Scientist: The target is a DUF504 domain-containing protein from Candidatus Woesearchaeota archaeon: MISIREMLNRIRFDNNLNKEEYMFFYEDRILKSKKSFKFRDIKDFNAFLTIKAGNKAFELPLHRIRKVTRNNKLIWERKNGLQKH

The starting nanobody, numbered sequentially along its chain, is: QVQLVESGGGVVQPGRSLRLSCAASGSIFIIADVGWYRQAPGKQRELVASIDTDDGSTNYADSVKGRFTISRDNSKNTMYLQMNSLKPEDTAVYYCYAGRYLPVGVTNPDDYNYWGQGTQVTVSS

Computed backbone of the complex, before any changes:
């Protein structure tokens, strides 16, 4: 399975992919809430994602992304326990 | 736009078993915490069993531990509740539930919680 960084780069640079089809899923560990965002919500990424949420923005480490879907089908999932990223 | 449909309820004698099913329209169970709630007459709706979508851990109400088992079938987008050793106290309407990941910037979480219509389970001699 490709890394989350490689997946983000493919979505960014491949003009044949519809960016609106991708959802990303993470858990906010402070609020204990499960959140999602679309590729278009990403302002920038390097070691961290900068994500636009309404009129605010926040940073999320890439390793916090747990799942990615395309058209509501799972295409990437962080494995429990022993997974390194 | 997502629908959850319960089945498998009925009237049974104490000590018997029932298996409830919850079918979803679409592949929601891979991106949602899922579970079963029940509501007896005159009582608040209570959690019976749940599965965390991320790590697969299960949680059960104390009153059903050891008797009920929650599971899911990924290939059928269906969740189950196996209810063994049923007691009159288990009489209730049972609801399946799915709570999706909430999109960033959204302030109304209720739009991302889905409930079935409910199926009646009655345990009486």
């Amino acid at each position: 399975m490709i890394s989350i960084r490689e997946m983000l780069n493919r979505i960014r640079f491949d003009n044949n992919l519809n960016k609106e089809e991708y959802m990303f899923f993470y858990e906010d560990r402070i609020l204990k809430s499960k959140k999602s965002f679309k590729f278009r919500d990403i302002k920038d990424f390097n070691a961290f994602l900068t994500i636009k949420a309404g009129n605010k923005a926040f940073e999320l480490p890439l390793h916090r992304i747990r799942k990615v879907t395309r058209n509501n089908k799972l295409i990437w999932e962080r494995k429990n326990g022993l997974q390194k990223h | 736009q997502v629908q959850l449909v319960e089945s498998g309820g009925g009237v049974v004698q104490p000590g018997r078993s029932l298996r409830l099913s919850c079918a979803a329209s679409g592949s929601i169970f891979i991106i949602a915490d899922v579970g079963w709630y029940r509501q007896a007459p005159g009582k608040q709706r209570e959690l019976v069993a749940s599965i965390d979508t991320d790590d697969g851990s299960t949680n059960y109400a104390d009153s059903v531990k050891g008797r009920f088992t929650i599971s899911r079938d990924n290939s059928k987008n269906t969740m189950y509740l196996q209810m063994n050793s049923l007691k009159p106290e288990d009489t209730a309407v049972y609801y399946c539930y799915a709570g999706r990941y909430l999109p960033v910037g959204v302030t109304n979480p209720d739009d991302y919680n889905y409930w079935g219509q409910g199926t009646q389970v009655t345990v009486s001699s």

Colleague: Every structure and binding outcome here is a computer prediction, not an experimental measurement.

Scientist: The first change is Thr53Ser, in the binder's CDR2. The threonine hydrogen-bonds to the target's Lys67, including through backbone. What happens?

Colleague: Computed binding goes up sharply, and this mutant becomes the incumbent. Ser53 has no lasting contact, but the pose shifts. In CDR1, Phe29 takes over from Ile30 both a backbone hydrogen bond to the target's Lys67 and contact with its Leu74, while Ile30 replaces Ile31 against the target's Phe25. The gain probably comes from this reseating of the loop.

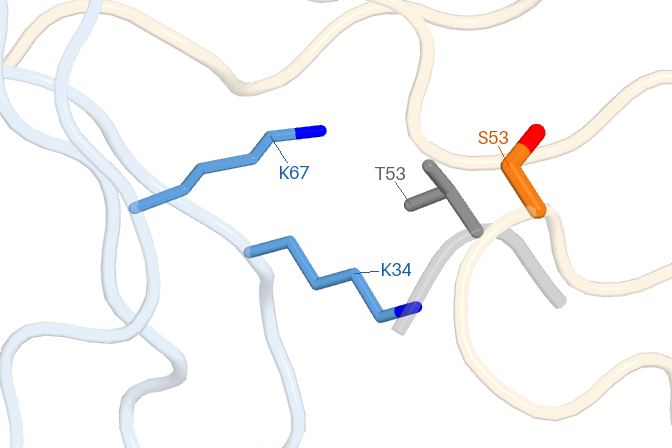
Thr53Ser near the target's Lys34 and Lys67, with the old side chain gray, the new one orange and target residues blue. These views use one predicted model apiece and draw its polar contacts as dashes; the text follows the consensus of the predictions, so the two can differ.

Scientist: What about Gly105Glu in CDR3? The glycine just grazes the target's Ala53 and Gly54.

Colleague: Computed binding goes down, so glycine stays. Glu105 rests against the target's Ala53 but also comes close to its Asp41. Repulsion between the negative charges may outweigh the added contact.

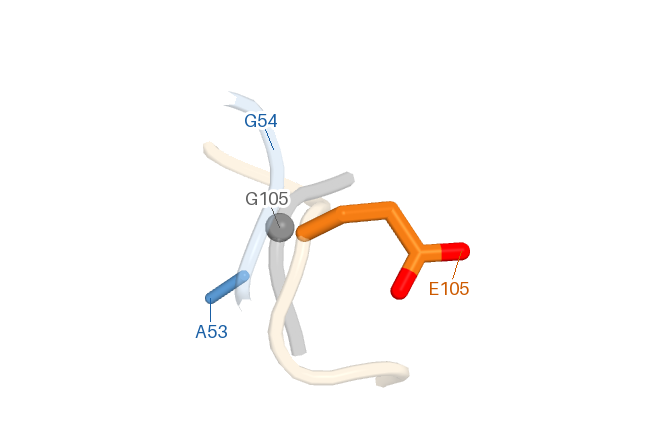
Gly105Glu beside the target's Ala53 and Gly54.

Scientist: Take Phe29Tyr in CDR1. The phenylalanine has that backbone bond to the target's Lys67 and lies against its Lys73 and Leu74.

Colleague: With tyrosine, computed binding goes up, giving a new incumbent. Tyr29 keeps those contacts and also reaches the target's Thr69. The ring still covers the leucine and the lysine's hydrocarbon stem, and its hydroxyl plausibly suits the more polar edge of the patch.

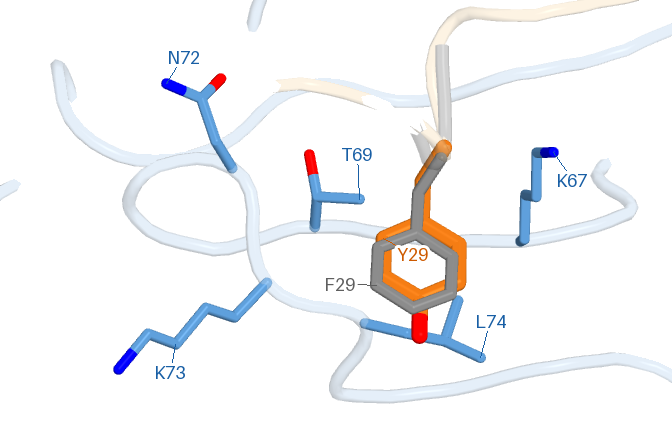
Phe29Tyr with the target's Lys67, Thr69, Asn72, Lys73 and Leu74.

Scientist: Next is Ile30Ala/Val34Met/Arg100Leu/Leu102Val. The binder's Ile30 leans on the target's Phe25, and its Val34 has no stable contact. In CDR3, Arg100 skims the target's Lys34 and Ser36, while Leu102 pairs with both through backbone hydrogen bonds.

Colleague: Computed binding goes up, and the whole set is carried forward. Ala30 still meets Phe25, Val102 keeps the backbone pairing, and neither Met34 nor Leu100 engages the target. The binder's Tyr101 gains contact with the target's Tyr26. Less bulk may let the loops settle, or losing a positive charge near lysines may help, but this mutant cannot separate the causes.

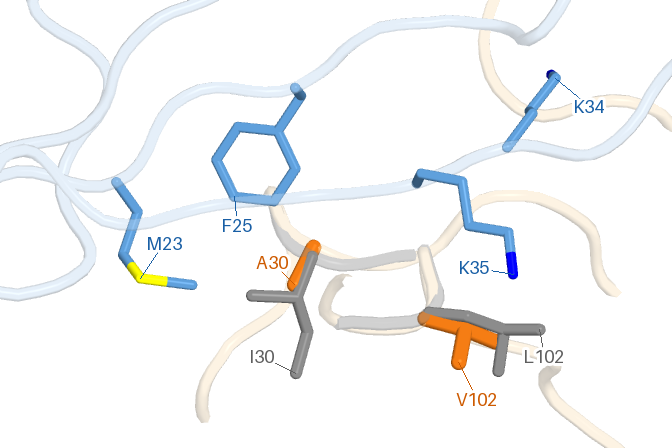
Leu102Val and Ile30Ala with the target's Met23, Phe25, Lys34 and Lys35.

Scientist: How does Tyr101Arg fare? This CDR3 tyrosine nestles among the target's Phe25, Tyr26, Lys34, Lys35 and Lys67.

Colleague: Computed binding goes down steeply, and the incumbent stands. No reliable pose emerges, so there are no new contacts to describe. Presumably it is costly to remove a ring from this aromatic patch and put a positive charge among lysines.

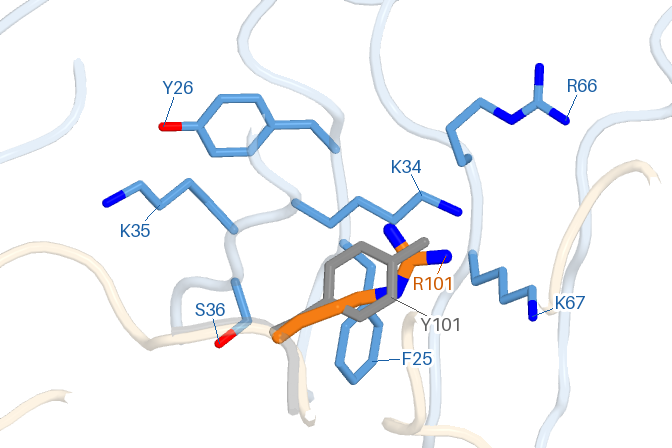
Tyr101Arg amid the target's Phe25, Tyr26, Lys34, Lys35, Ser36, Arg66 and Lys67.

Scientist: And Asp55Glu in CDR2, where the aspartate has no regular partner on the target?

Colleague: Computed binding is essentially unchanged, so Asp55 remains. The longer glutamate only brushes the target's Arg66. The charges are complementary, but the contact seems too marginal to matter.

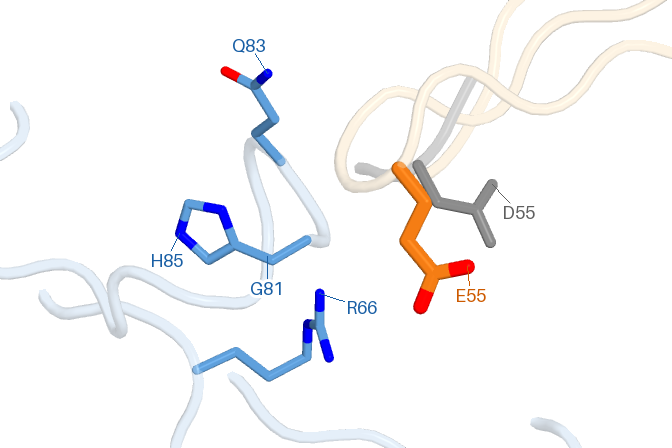
Asp55Glu with the target's Arg66, Gly81, Gln83 and His85.

Scientist: Consider Tyr29Gln/Ala32Asp/Ser57Asn/Pro103Tyr. Tyr29 holds the target's Lys67, Lys73 and Leu74, and Ala32 sits against its Lys34 with a backbone hydrogen bond. Ser57 has no firm contact, and Pro103 lightly touches the target's Ser36.

Colleague: Computed binding goes down a long way, and none of these is kept. Gln29 retains Lys67 and Leu74 and meets the target's Thr69, but loses Lys73. Asp32 trades the backbone bond for a salt bridge to Lys34, and Asn57 grazes the target's His85. Tyr103 reaches the target's Phe37, Lys38 and Asp41, hydrogen-bonding to the last, while the binder's Tyr101 loses Tyr26. The new contacts may not repay the disturbed ones, though no single change can be blamed.

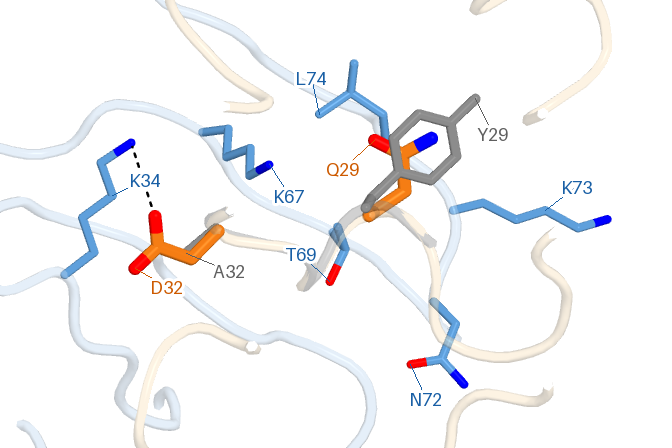
Tyr29Gln and Ala32Asp with the target's Lys34, Lys67, Thr69, Asn72, Lys73 and Leu74.

Scientist: What does Pro103Ala do alone, given the proline's faint contact with the target's Ser36?

Colleague: It leaves computed binding about level, and the incumbent keeps its proline. Alanine touches Ser36 just as lightly, which suggests that this part of CDR3 doesn't depend on proline's rigidity.

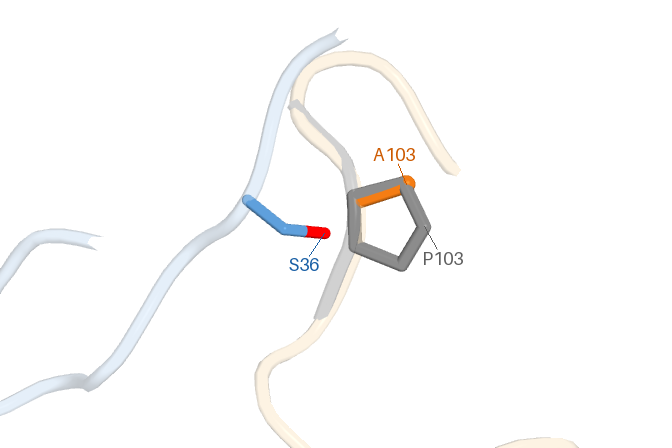
Pro103Ala next to the target's Ser36.

Scientist: Now Ser27Gly/Ser57Asp/Tyr101Pro/Gly105Arg. Ser27 skims the target's Asn72, and Ser57 has no partner. Tyr101 occupies the site around the target's Phe25 and Tyr26, and Gly105 grazes its Ala53 and Gly54.

Colleague: Computed binding goes down heavily, so the set is dropped. Gly27 and Asp57 add no contacts, and Pro101 loses the target's Tyr26 and Lys67. Arg105 forms a salt bridge with the target's Asp41 but sits near its Arg40. The pose also shifts: the binder's Ala30 takes Lys67 and Leu74 from Tyr29, and Ile31 moves onto Phe25, much as CDR1 sat at the start. Losing the ring at 101 is a plausible cause, but it isn't isolated here.

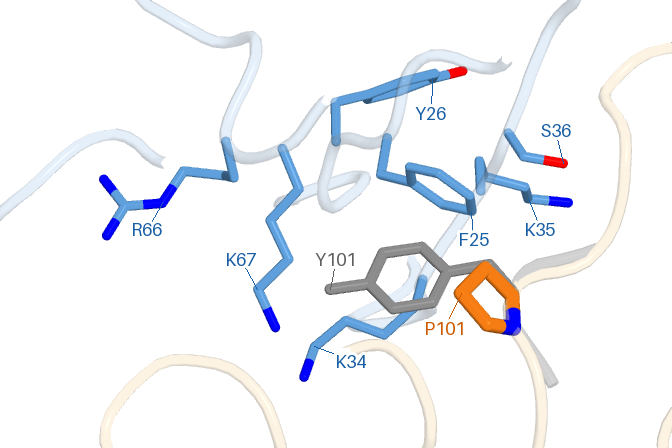
Tyr101Pro with the target's Phe25, Tyr26, Lys34, Lys35, Ser36, Arg66 and Lys67.

Scientist: Suppose the only change is Tyr29Leu, replacing the residue that binds the target's Lys67 through backbone and covers Lys73 and Leu74.

Colleague: Then computed binding goes down by a wide margin, and Tyr29 stays. The pose moves, leaving Leu29 without a stable contact. Along CDR1, Ala30 takes the Lys67 bond, Ile31 takes the target's Phe25, and Asp33 replaces Ala32 against its Lys34. Hydrophobicity alone seems insufficient, and a flat ring may be what holds the loop in place.

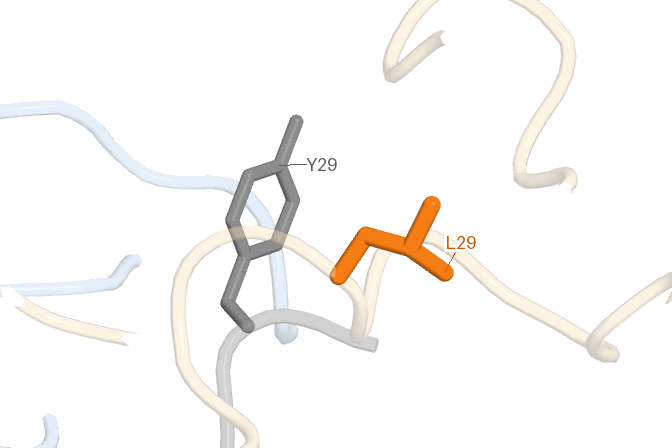
Tyr29Leu, with the old binder laid onto the new pose and no target residue near enough to draw.

Scientist: What of Tyr101Met? The tyrosine contacts the target's Phe25, Tyr26, Lys34, Lys35 and Lys67.

Colleague: The loss is large: computed binding goes down, and the incumbent holds. Met101 keeps Phe25, Lys34 and Lys35 but misses Tyr26 and Lys67. Since methionine is neutral, unfavorable charge isn't the only way to lose here. A slender, flexible chain probably cannot span the site as tyrosine does.

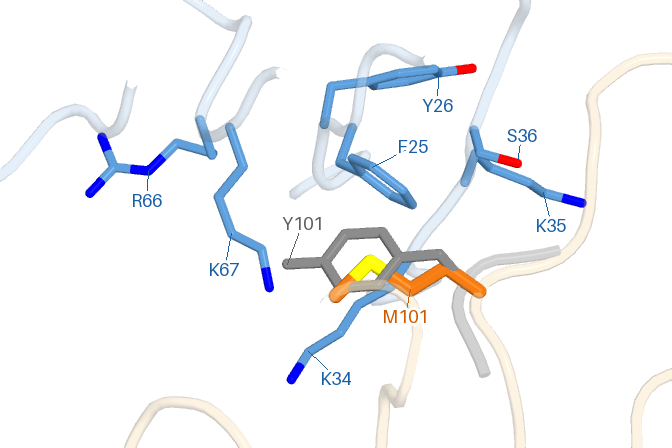
Tyr101Met among the target's Phe25, Tyr26, Lys34, Lys35, Ser36, Arg66 and Lys67.

Scientist: Here is Tyr29Asp/Ser57Thr/Tyr101Trp/Gly105Asn. On the target, Tyr29 covers Lys73 and Leu74 and bonds to Lys67, Tyr101 fills the Phe25 and Tyr26 site, and Gly105 brushes Ala53 and Gly54. Ser57 is unengaged.

Colleague: Computed binding goes down greatly, and nothing carries over. Asp29 merely skims the target's Asn72, Thr57 stays free, and Asn105 rests on Ala53. Trp101 keeps tyrosine's contacts and adds the target's Arg66. The binder's Asp33 and Asp52 gain salt bridges to the target's Lys34 and Arg66 respectively, but its Asp54 loses Lys34 and its Ala30 leaves Phe25. Losing Tyr29 could explain the drop, so tryptophan's own effect remains unknown.

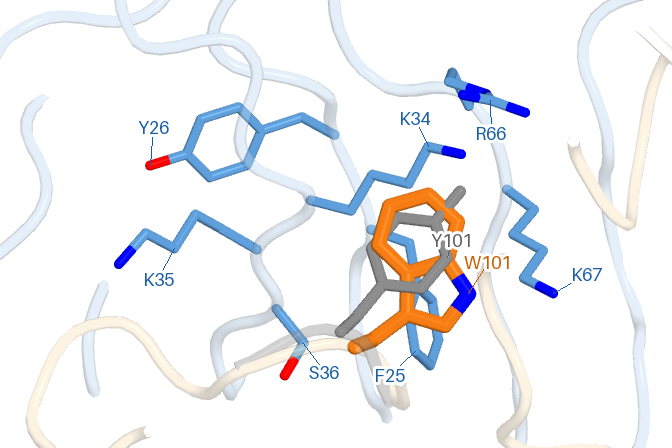
Tyr101Trp with the target's Phe25, Tyr26, Lys34, Lys35, Ser36, Arg66 and Lys67.

Scientist: Val102Leu restores the starting residue. The valine's backbone pairs with the target's Lys34 and Ser36. Does the side chain matter?

Colleague: Computed binding hardly moves, and Val102 is retained. Leucine keeps the pairing and adds contact with the target's Lys35, to no evident benefit. The backbone appears to do the work, so Leu102Val probably contributed little to the earlier combined gain.

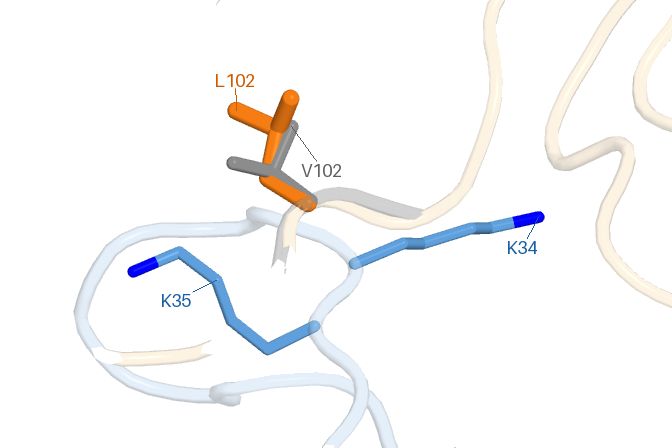
Val102Leu beside the target's Lys34 and Lys35.

Scientist: In CDR2, Asp52 forms a salt bridge with the target's Lys34. What follows from Asp52Tyr?

Colleague: Computed binding goes down, leaving aspartate in place. Tyr52 makes only glancing contact with Lys34, and the binder's Ala32 loses its backbone bond to that lysine. The negative charge likely both attracts Lys34 and positions it for CDR1.

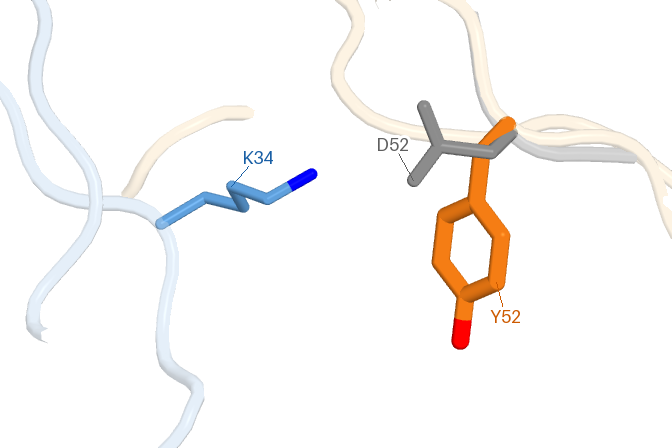
Asp52Tyr near the target's Lys34.

Scientist: How about Ile31Thr in CDR1? The isoleucine has only slight contact with the target's Lys67.

Colleague: Computed binding goes down dramatically, so Ile31 stays. Thr31 moves against the target's Phe25, the binder's Ala30 takes the Lys67 backbone bond, and its Asp33 forms a salt bridge with the target's Lys34. Tyr29 loses Lys67, Lys73 and Leu74. Isoleucine may support the loop's shape despite scarcely meeting the target.

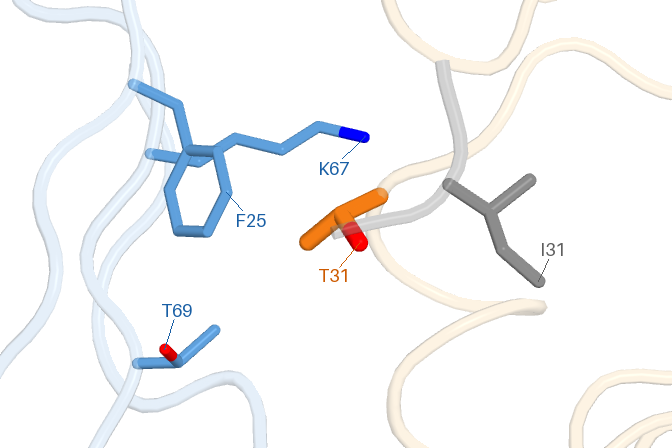
Ile31Thr with the target's Phe25, Lys67 and Thr69, the old binder laid onto the new pose.

Scientist: Ala30Ile also restores a starting residue. The alanine lies against the target's Phe25.

Colleague: Here computed binding goes down, and the incumbent keeps alanine. Ile30 still meets Phe25, but the binder's Tyr101 loses the target's Tyr26, the very contact gained when Ala30 arrived. This suggests that a small residue leaves Tyr101 room to seat, and that Ile30Ala helped in the combined mutant.

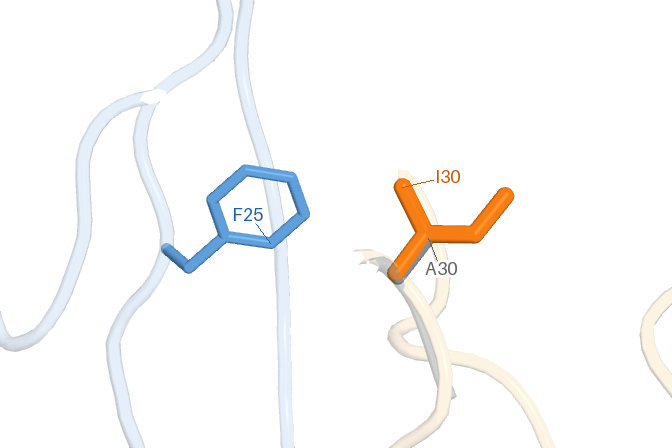
Ala30Ile against the target's Phe25.

Scientist: And Ser57Val, at a CDR2 position with no persistent target contact?

Colleague: There is no real difference in computed binding, and serine remains. Valine finds no partner either, so the position seems to lie outside the working interface.

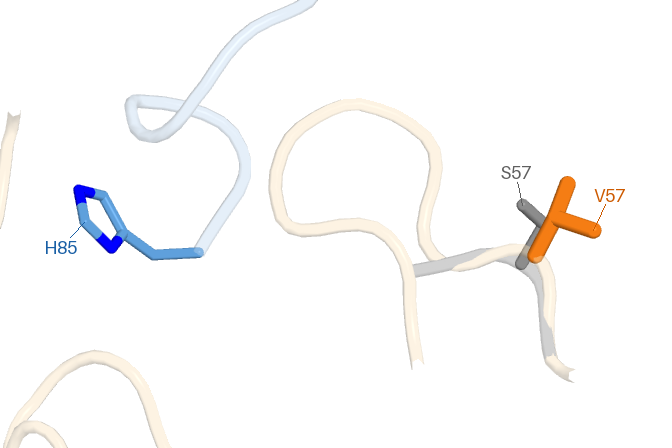
Ser57Val with the target's His85.

Scientist: What happens with Ile31Met, replacing the isoleucine that grazes the target's Lys67?

Colleague: Computed binding goes down severely, and the change is discarded. Met31 reaches the target's Phe25, Lys67 and Thr69, and the binder's Asp33 and Ser53 gain a salt bridge and a hydrogen bond, respectively, to the target's Lys34. Yet Tyr29 again loses Lys67, Lys73 and Leu74. Both a smaller polar residue and a flexible hydrophobic one dislodge it, so isoleucine's particular shape probably matters.

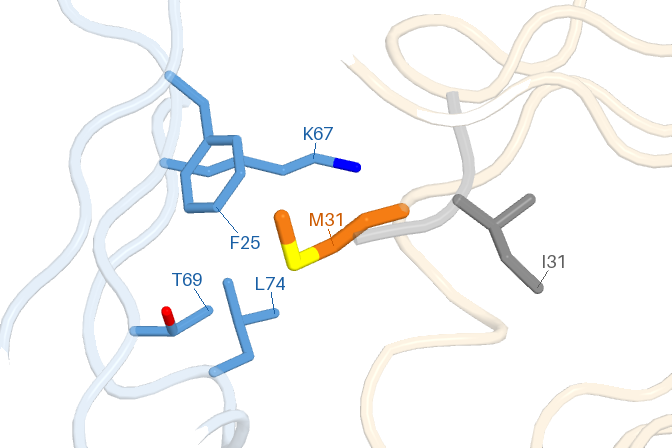
Ile31Met with the target's Phe25, Lys67, Thr69 and Leu74, the old binder laid onto the new pose.

Scientist: Which design comes out best overall?

Colleague: The one carrying Phe29Tyr/Ile30Ala/Val34Met/Thr53Ser/Arg100Leu/Leu102Val. Its computed binding is far above the starting design's, though the predicted interface is only moderately confident. Its sequence is: QVQLVESGGGVVQPGRSLRLSCAASGSIYAIADMGWYRQAPGKQRELVASIDSDDGSTNYADSVKGRFTISRDNSKNTMYLQMNSLKPEDTAVYYCYAGLYVPVGVTNPDDYNYWGQGTQVTVSS

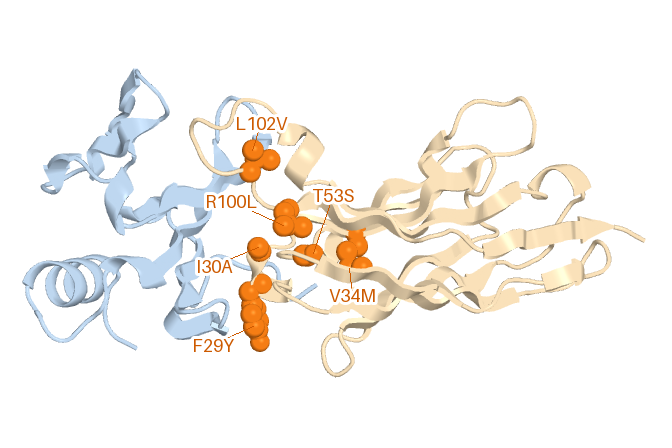
The final complex, with the target pale blue, the binder pale orange and side chains that differ from the start as orange spheres.

Scientist: So what does this target want from a binder?

Colleague: The predictions favor well-seated aromatic rings: Tyr101 among the target's Phe25, Tyr26 and neighboring lysines, and Tyr29 over its Lys73 and Leu74, with a backbone bond to Lys67. A small Ala30, the branched Ile31 and Ser53 appear to support that arrangement.

In CDR3, positions 102 and 104 pair through backbone with the target strand at Lys34 and Ser36. Valine or leucine serves at 102, while Val104, never varied, sits against the target's Tyr26, Phe37, Ala53 and Phe58. The target's basic patch is met by acids: the binder's Asp52 bridges to Lys34, which Ala32 also holds through backbone, and its Asp54, also never varied, bridges to Lys34, Arg66 and Lys67. Binder positions 55, 57 and 103 tolerate the single changes tried.

The predictions argue against non-aromatic residues at 29 or 101, extra bulk at 30, replacing Ile31, losing the charge at 52, and an acid at 105 beside the target's Asp41. They do not reward added contacts that come at the cost of dislodging either tyrosine.